# Fitting an antibody to an acyl carrier protein

How do you get a grip on a small protein whose surface mixes acidic side chains with greasy ones? Carboxylates are comfortable in water and costly to bury without a partner, while the leucines and isoleucines beside them favor close, nonpolar company. That is the problem posed by today's target, an acyl carrier protein from Myxococcia.

Here is the target sequence: MSRAEILGRIQLMMKELFELDSVRVQPDARLVEDLELDSLDAIDLAVKVEETTGLAFDEARIRELRTVDDVIVAIEGIVSAQGLPALRSLAPAQTDR

And here is our starting antibody Fv: VH: QVQLVQSGAEVKKPGSSVKVSCKASGGSIRNFVISWVRQAPGQGLEWMGWIIPIAGKTNYAQKFQGRVIITADESSNTAYMELNSLKSEDTAVYYCAKIITNSSYIIYWPIVLLFDIWGQGTMVTVSS VL: DIVLTQTPLSLPVSLGDQASISCRSSQSLVNSRGKIYLHWYLQKPGQSPKLLIYKVSNRASGVPDRFSGSGSGTDFTLKISRVEAEDLGVYFCSQQSRDTPITFGAGTKLELK

A model of the two together, with the target as the first chain:
Amino acid sequence: MSRAEILGRIQLMMKELFELDSVRVQPDARLVEDLELDSLDAIDLAVKVEETTGLAFDEARIRELRTVDDVIVAIEGIVSAQGLPALRSLAPAQTDR
Amino acid sequence: QVQLVQSGAEVKKPGSSVKVSCKASGGSIRNFVISWVRQAPGQGLEWMGWIIPIAGKTNYAQKFQGRVIITADESSNTAYMELNSLKSEDTAVYYCAKIITNSSYIIYWPIVLLFDIWGQGTMVTVSS
Amino acid sequence: DIVLTQTPLSLPVSLGDQASISCRSSQSLVNSRGKIYLHWYLQKPGQSPKLLIYKVSNRASGVPDRFSGSGSGTDFTLKISRVEAEDLGVYFCSQQSRDTPITFGAGTKLELK
């Protein structure tokens, strides 16, 4: 998948989880400072990425996320390891705790 | 299933100290954020502070700064709250509570203090 | 600090009644993204508090759908559509806002008439 396709799927995810308009969800946007996400939102994001990709986010990687671009890079790494046919479609999912 | 079990009730004299334990099971305390909250008889809840064991960080409510020490011991899977220079108004039930988020995710994220698992409470009575 | 004022302080009911509990904050709890960190806990007699509702309207796991939360700004409400014996106890609202300590309301005691 291209970076543009991954960004589009992240924008859908952020809209569904956090009601963030796509215009705000750009690669240079900072997750905490610009998008105002918190520790509960980080869990929701990690769960949603796992549902979408079939792989759990590494805990260390979640701690290092700062921008939307960091999320793109993390998803690129997952897609490369599994290959494109294994990537699940992005669909709305309920937050799980 | 995560559970928090606290030490038993204590009777203390003014000017002394108390140390309440909070033993976790069903998960490692290293991965929790443990908060302490007290409730004086007939009163509401009052937040005292929290500890993030994996980061070695504590945060204390200003009212208790200098009197409270919150610690965690990973080998015994137990958190502790020590309150010094006890006064009669410190008579309360003391609770430990785990926040819903896993501390390993949240060292750099703003922490939401949403308490999903609570200990059973420890009555501390301060009287002469 | 943000003060949460609950009304009523005592709410006598019969089983099967609808109950409504108010929590008012001394300042708006809405952040710049429109999110509100206002939560509700139930403390049954002789027990520790238990989370009921988080972020205004979301039920915690295992909480029956007869409980609902609503509100925005400074005014928040917890409703119980049909009170059961297991619902008796003290209800507390709590809030967390940026740069302020977490605070709790004084509680509303739901009790039989």

I call the antibody's heavy chain HC and its light chain LC, and number each chain sequentially, without an antibody numbering scheme. Every structure and every effect on binding you will hear about is computed, and none is measured.

At the outset, the HC CDR3 loop lies across the target's L31 to I43 region and reaches over to E59, I62, R63 and R66. LC side chains meet the target's acidic E36, D38 and D41. A script chooses the edits, and each candidate is compared with the best design so far, which I call the parent sequence.

## 1. HC P110V

My guess, from the prediction, is that HC P110V weakens binding. The proline, in CDR3, rests against target V32 and D38, and its backbone hydrogen-bonds to target S39. With valine, the model cannot settle on a reliable complex, so I have no new contacts to show you. Proline restricts the backbone, and I suspect that this holds the loop in shape for S39. We keep the proline.

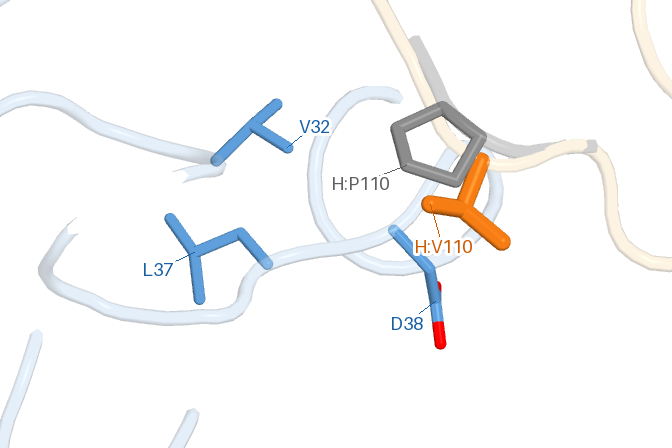
HC P110V near target V32, L37 and D38, with the old side chain in gray, the new one in orange and target residues in blue. The close-ups each come from a single predicted structure, whose polar contacts are dashed; the text follows the consensus of the predictions, so the two can differ.

## 2. LC S32A + LC Y54I

The way I see it, LC S32A + LC Y54I is a non-event for predicted binding. In CDR1, alanine gives up the serine's hydrogen bond to target E36 and only grazes that residue. In the framework, isoleucine loses the tyrosine's faint touch on target R97. Meanwhile, HC W109 picks up target I62, and HC T101 lets go of target S39. The E36 hydrogen bond seems dispensable, perhaps because water can replace it, though compensating effects are possible. The parent sequence stands.

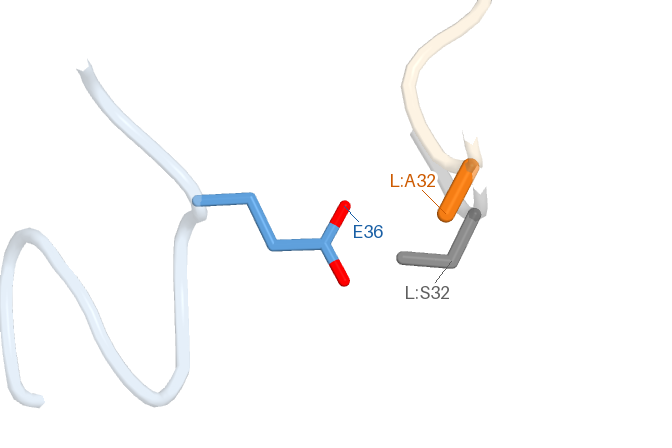
LC S32A beside target E36.

## 3. HC I106M + LC Y37V

Assuming the binder acquires HC I106M + LC Y37V, the complex is predicted to be about as stable as before. Methionine at HC 106, in CDR3, brushes target S39 just as isoleucine does. Valine at LC 37, in CDR1, loses both the tyrosine's packing and its hydrogen bond with target D38. So another polar contact disappears at no apparent net cost, although the pairing could hide one. Neither edit goes forward.

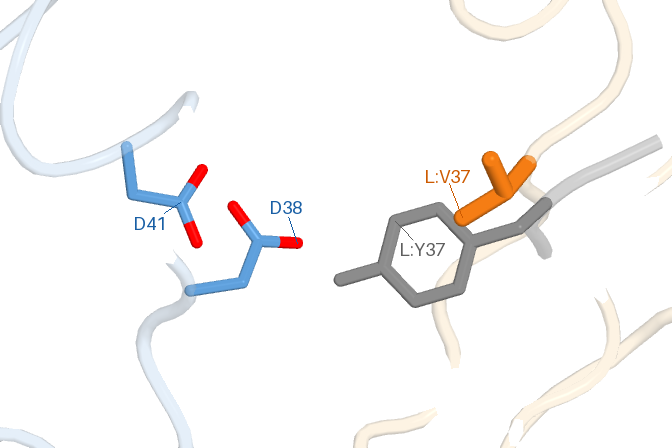
LC Y37V with target D38 and D41.

## 4. HC S104A

Applied to this binder, HC S104A is predicted to be beneficial for binding the target. The CDR3 serine hydrogen-bonds to target E59. Alanine cannot do that, but it nestles against target E59, I62 and R63. Remember that even charged residues have nonpolar stems. My reading is that a small methyl group suits this spot better than a hydroxyl that must shed water to get there. This becomes the parent sequence.

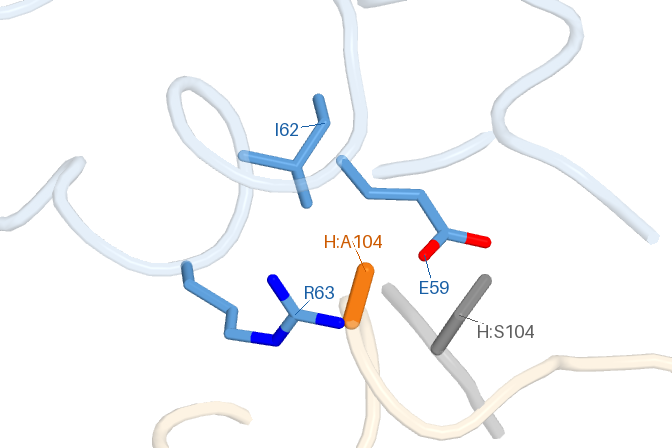
HC S104A among target E59, I62 and R63.

## 5. HC I100Y + HC W109F

The HC I100Y + HC W109F variant is expected to gain affinity for the target. Both edits are in CDR3. At 100, a glancing contact with target L40 becomes proper packing. At 109, phenylalanine occupies the same niche as tryptophan, among target L31, V32, L37, D38, S39 and A42.

Nearby, HC Y108 gains target E33, while HC T101 loses target S39 and I43, and HC P110 loses target D38. Better cover for L40 could explain the gain, and so could a neater fit of the smaller ring. I cannot separate the two, and both are carried forward.

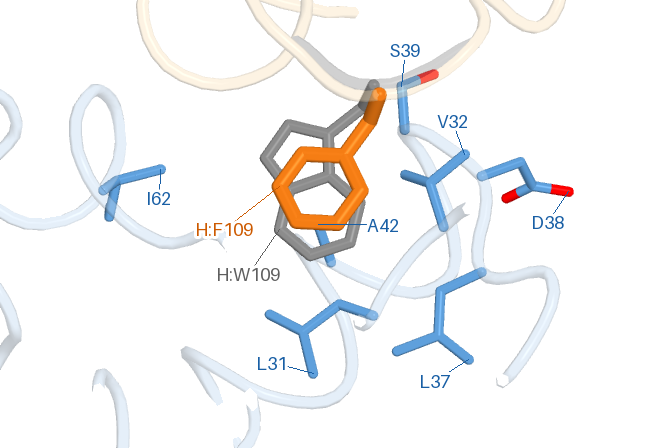
HC W109F surrounded by target L31, V32, L37, D38, S39, A42 and I62.

## 6. HC Y105F + HC Y108G

Going by the model, my guess is that HC Y105F + HC Y108G weakens binding. Phenylalanine at 105 keeps the tyrosine's contacts with target A42, I43 and I62, and adds A46. The change at 108 is more drastic. That CDR3 tyrosine lies against target V32, E33 and R66, hydrogen-bonding to E33 and to the backbone of V32 and R66. Glycine manages only a light touch on V32.

A new hydrogen bond from HC S103 to target E59 does not make up the difference. I suspect the missing ring at 108, and perhaps a floppier loop, but neither edit is tested alone. Both tyrosines stay.

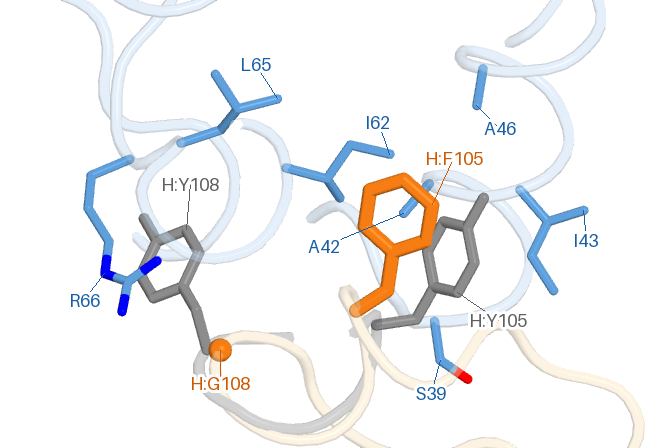
HC Y105F + HC Y108G with target S39, A42, I43, A46, I62, L65 and R66.

## 7. HC P110R

The way I see it, HC P110R is a large loss for predicted binding. Arginine preserves the backbone hydrogen bond to target S39 but loses the proline's contact with target V32. Elsewhere, HC S103 bonds to target E59 and LC R33 reaches target L20.

You might expect a positive charge to help on an acidic target, yet this arginine finds no salt bridge. Taken with the valine result, that suggests the position depends on proline's compact, constrained ring. We discard the edit.

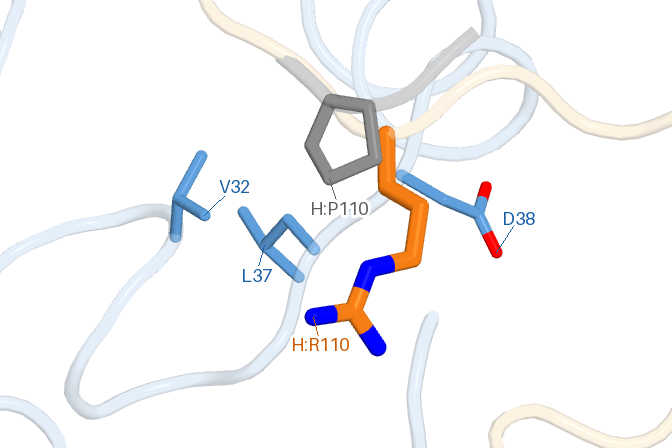
HC P110R near target V32, L37 and D38.

## 8. HC F109I

Assuming the binder acquires HC F109I, the modelled complex will be far less stable. Phenylalanine fills the niche running from target L31 and V32 to A42, and with isoleucine no dependable binding arrangement emerges. Both residues are hydrophobic, so I infer that size and shape matter here. The parent sequence is unchanged.

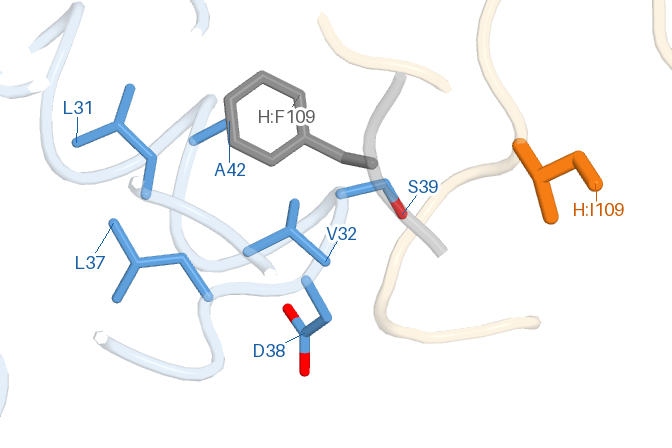
HC F109I, with the variant laid onto the earlier design's pose, among target L31, V32, L37, D38, S39 and A42.

## 9. HC Y105E + LC Y37T

Applied to this binder, HC Y105E + LC Y37T is predicted to be highly detrimental to binding. Glutamate at HC 105 abandons target A42, I43 and I62 and merely skims R63. Threonine at LC 37 loses the hold on target D38. The loop's other contacts shift too: HC T101 and I106 move onto target I43, while HC A104 leaves target E59 and I62.

Since removing LC Y37 is tolerated in candidate 3, my suspicion falls on the glutamate, a charge offered to a nonpolar patch. That remains an inference, and we keep neither edit.

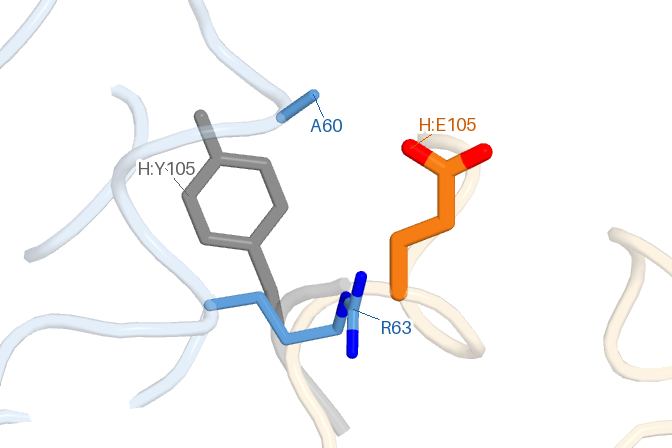
HC Y105E, with the old binder laid onto the new pose, near target A60 and R63.

## 10. HC F109M

The HC F109M variant is predicted to lose much of its affinity for the target. Methionine still reaches target L31, V32, D38 and A42, but misses L37 and S39. Next door, HC Y108 loses its hydrogen bonds to target V32 and E33 and finds the backbone of L65 instead, and HC A104 slips off target I62. It looks as though a flexible chain can enter the niche without seating the loop as a ring does. Phenylalanine stays.

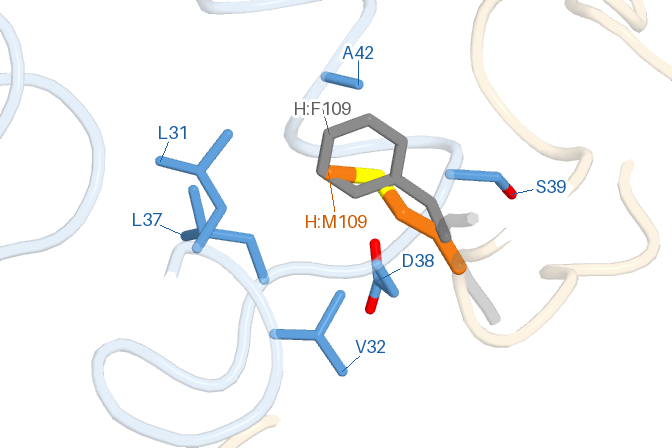
HC F109M with target L31, V32, L37, D38, S39 and A42.

## 11. HC F109V

My guess from the computation is that HC F109V greatly weakens binding. Where phenylalanine spans target L31, V32 and the L37 to A42 stretch, valine leaves the model unsure how the proteins meet. Presumably this short, branched side chain leaves too much of the niche empty. We set it aside.

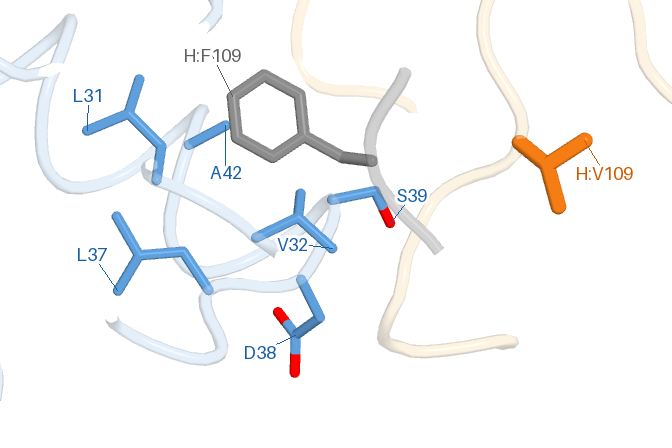
HC F109V, with the variant laid onto the earlier design's pose, among target L31, V32, L37, D38, S39 and A42.

## 12. HC I106V

The way I see it, HC I106V is a gain for predicted binding. In the current parent sequence, the isoleucine has no consistent contact with the target. Valine just brushes target S39, and HC Y108 adds contact with target L65. A smaller residue may let the loop settle, which would fit the lack of improvement with methionine in candidate 3, but the contacts say little. Valine joins the parent sequence.

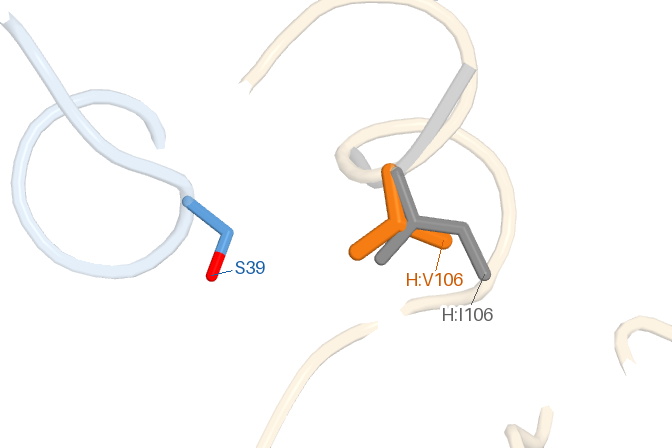
HC I106V beside target S39.

## 13. HC F109L

Assuming the binder acquires HC F109L, we expect a much less stable complex. Leucine is a common stand-in for phenylalanine, yet the model again finds no trustworthy placement to replace the ring's fit around target V32, L37 and A42. Isoleucine, methionine, valine and leucine all fare badly here, whereas tryptophan and phenylalanine both support the interface. The simplest inference is that this niche wants a broad, flat aromatic group, and we keep ours.

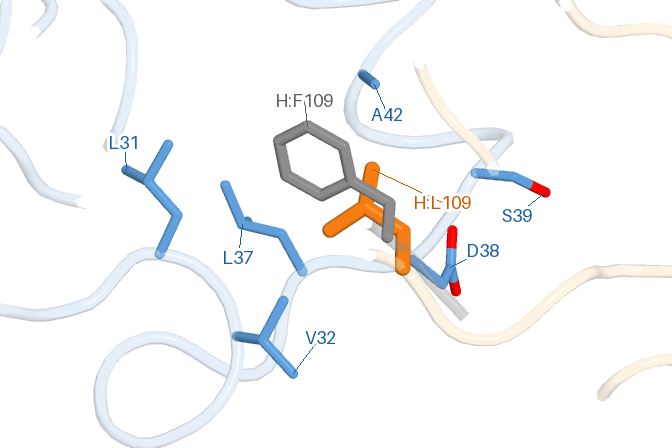
HC F109L with target L31, V32, L37, D38, S39 and A42.

## 14. HC S103A + LC I102L

Applied to this binder, HC S103A + LC I102L is predicted to be beneficial for binding. Each edit sits in its chain's CDR3, and neither position contacts the target consistently, before or after. The one change at the interface is a lost salt bridge between LC K35 and target D38, which hardly explains an improvement. An effect on loop shape is possible, but I cannot assign it to either edit. Both go forward.

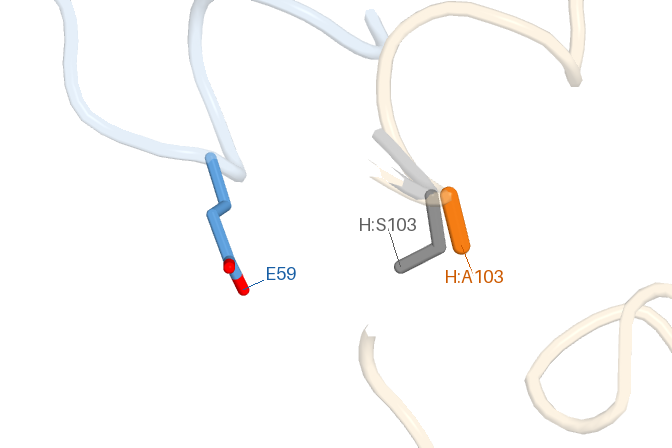
HC S103A with target E59.

## 15. HC S28Y + LC Q96D

The HC S28Y + LC Q96D variant is expected to keep roughly the affinity of the parent sequence. HC 28, in CDR1, and LC 96, in CDR3, make no lasting target contact with either their old or new side chains. HC Y100 and T101 do pick up target I43, but without a clear benefit. We leave both edits out.

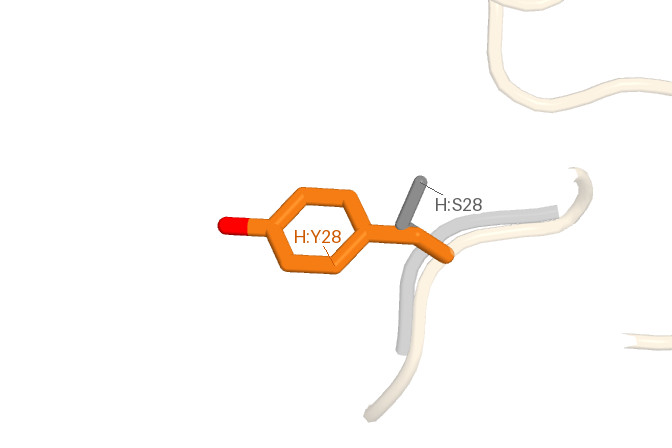
HC S28Y, with no target residue close enough to be drawn.

## What this target wants from a binder

The best design overall is candidate 14, carrying HC I100Y + HC S103A + HC S104A + HC I106V + HC W109F + LC I102L. It is predicted to bind far better than the start, and its interface is modelled with confidence.

Here is its sequence: VH: QVQLVQSGAEVKKPGSSVKVSCKASGGSIRNFVISWVRQAPGQGLEWMGWIIPIAGKTNYAQKFQGRVIITADESSNTAYMELNSLKSEDTAVYYCAKIYTNAAYVIYFPIVLLFDIWGQGTMVTVSS VL: DIVLTQTPLSLPVSLGDQASISCRSSQSLVNSRGKIYLHWYLQKPGQSPKLLIYKVSNRASGVPDRFSGSGSGTDFTLKISRVEAEDLGVYFCSQQSRDTPLTFGAGTKLELK

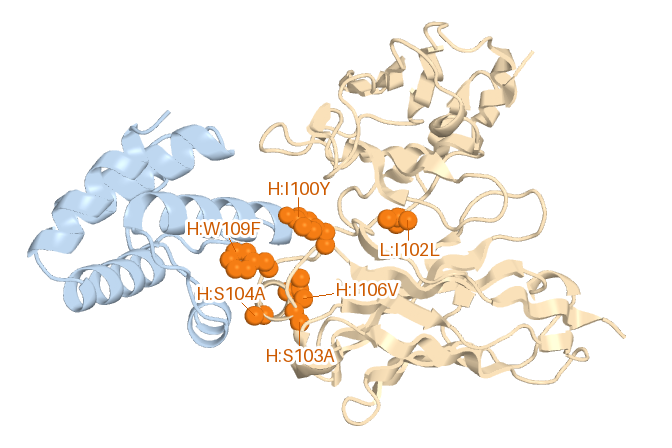
The whole final complex, with the target in pale blue, the binder in pale orange and side chains that differ from the start as orange spheres.

So what should you take home? The predictions favor an interface carried by HC CDR3. The clearest preferences are an aromatic ring at HC 109, in the niche around target L31, V32, L37 and A42, and proline at HC 110, beside target V32 and S39. They also favor small, nonpolar residues at HC 104 and 106: alanine against target E59 and I62, and valine near target S39.

With less certainty, because the edits come in pairs, they favor a ring at HC 105 over target A42, I43, A46 and I62. The same goes for tyrosine at HC 108, bridging target V32, E33 and R66, and tyrosine at HC 100, covering target L40 alongside HC V112 and L114.

The light chain supplies polar partners, including LC K55 for target D44, though the hydrogen bonds from LC S32 and Y37 appear more negotiable. What the predictions advise against is an aliphatic residue at HC 109, replacing the proline at HC 110, and probably glycine at HC 108 or a negative charge at HC 105. For all its acidic residues, this target appears to reward a close fit to its nonpolar patches most.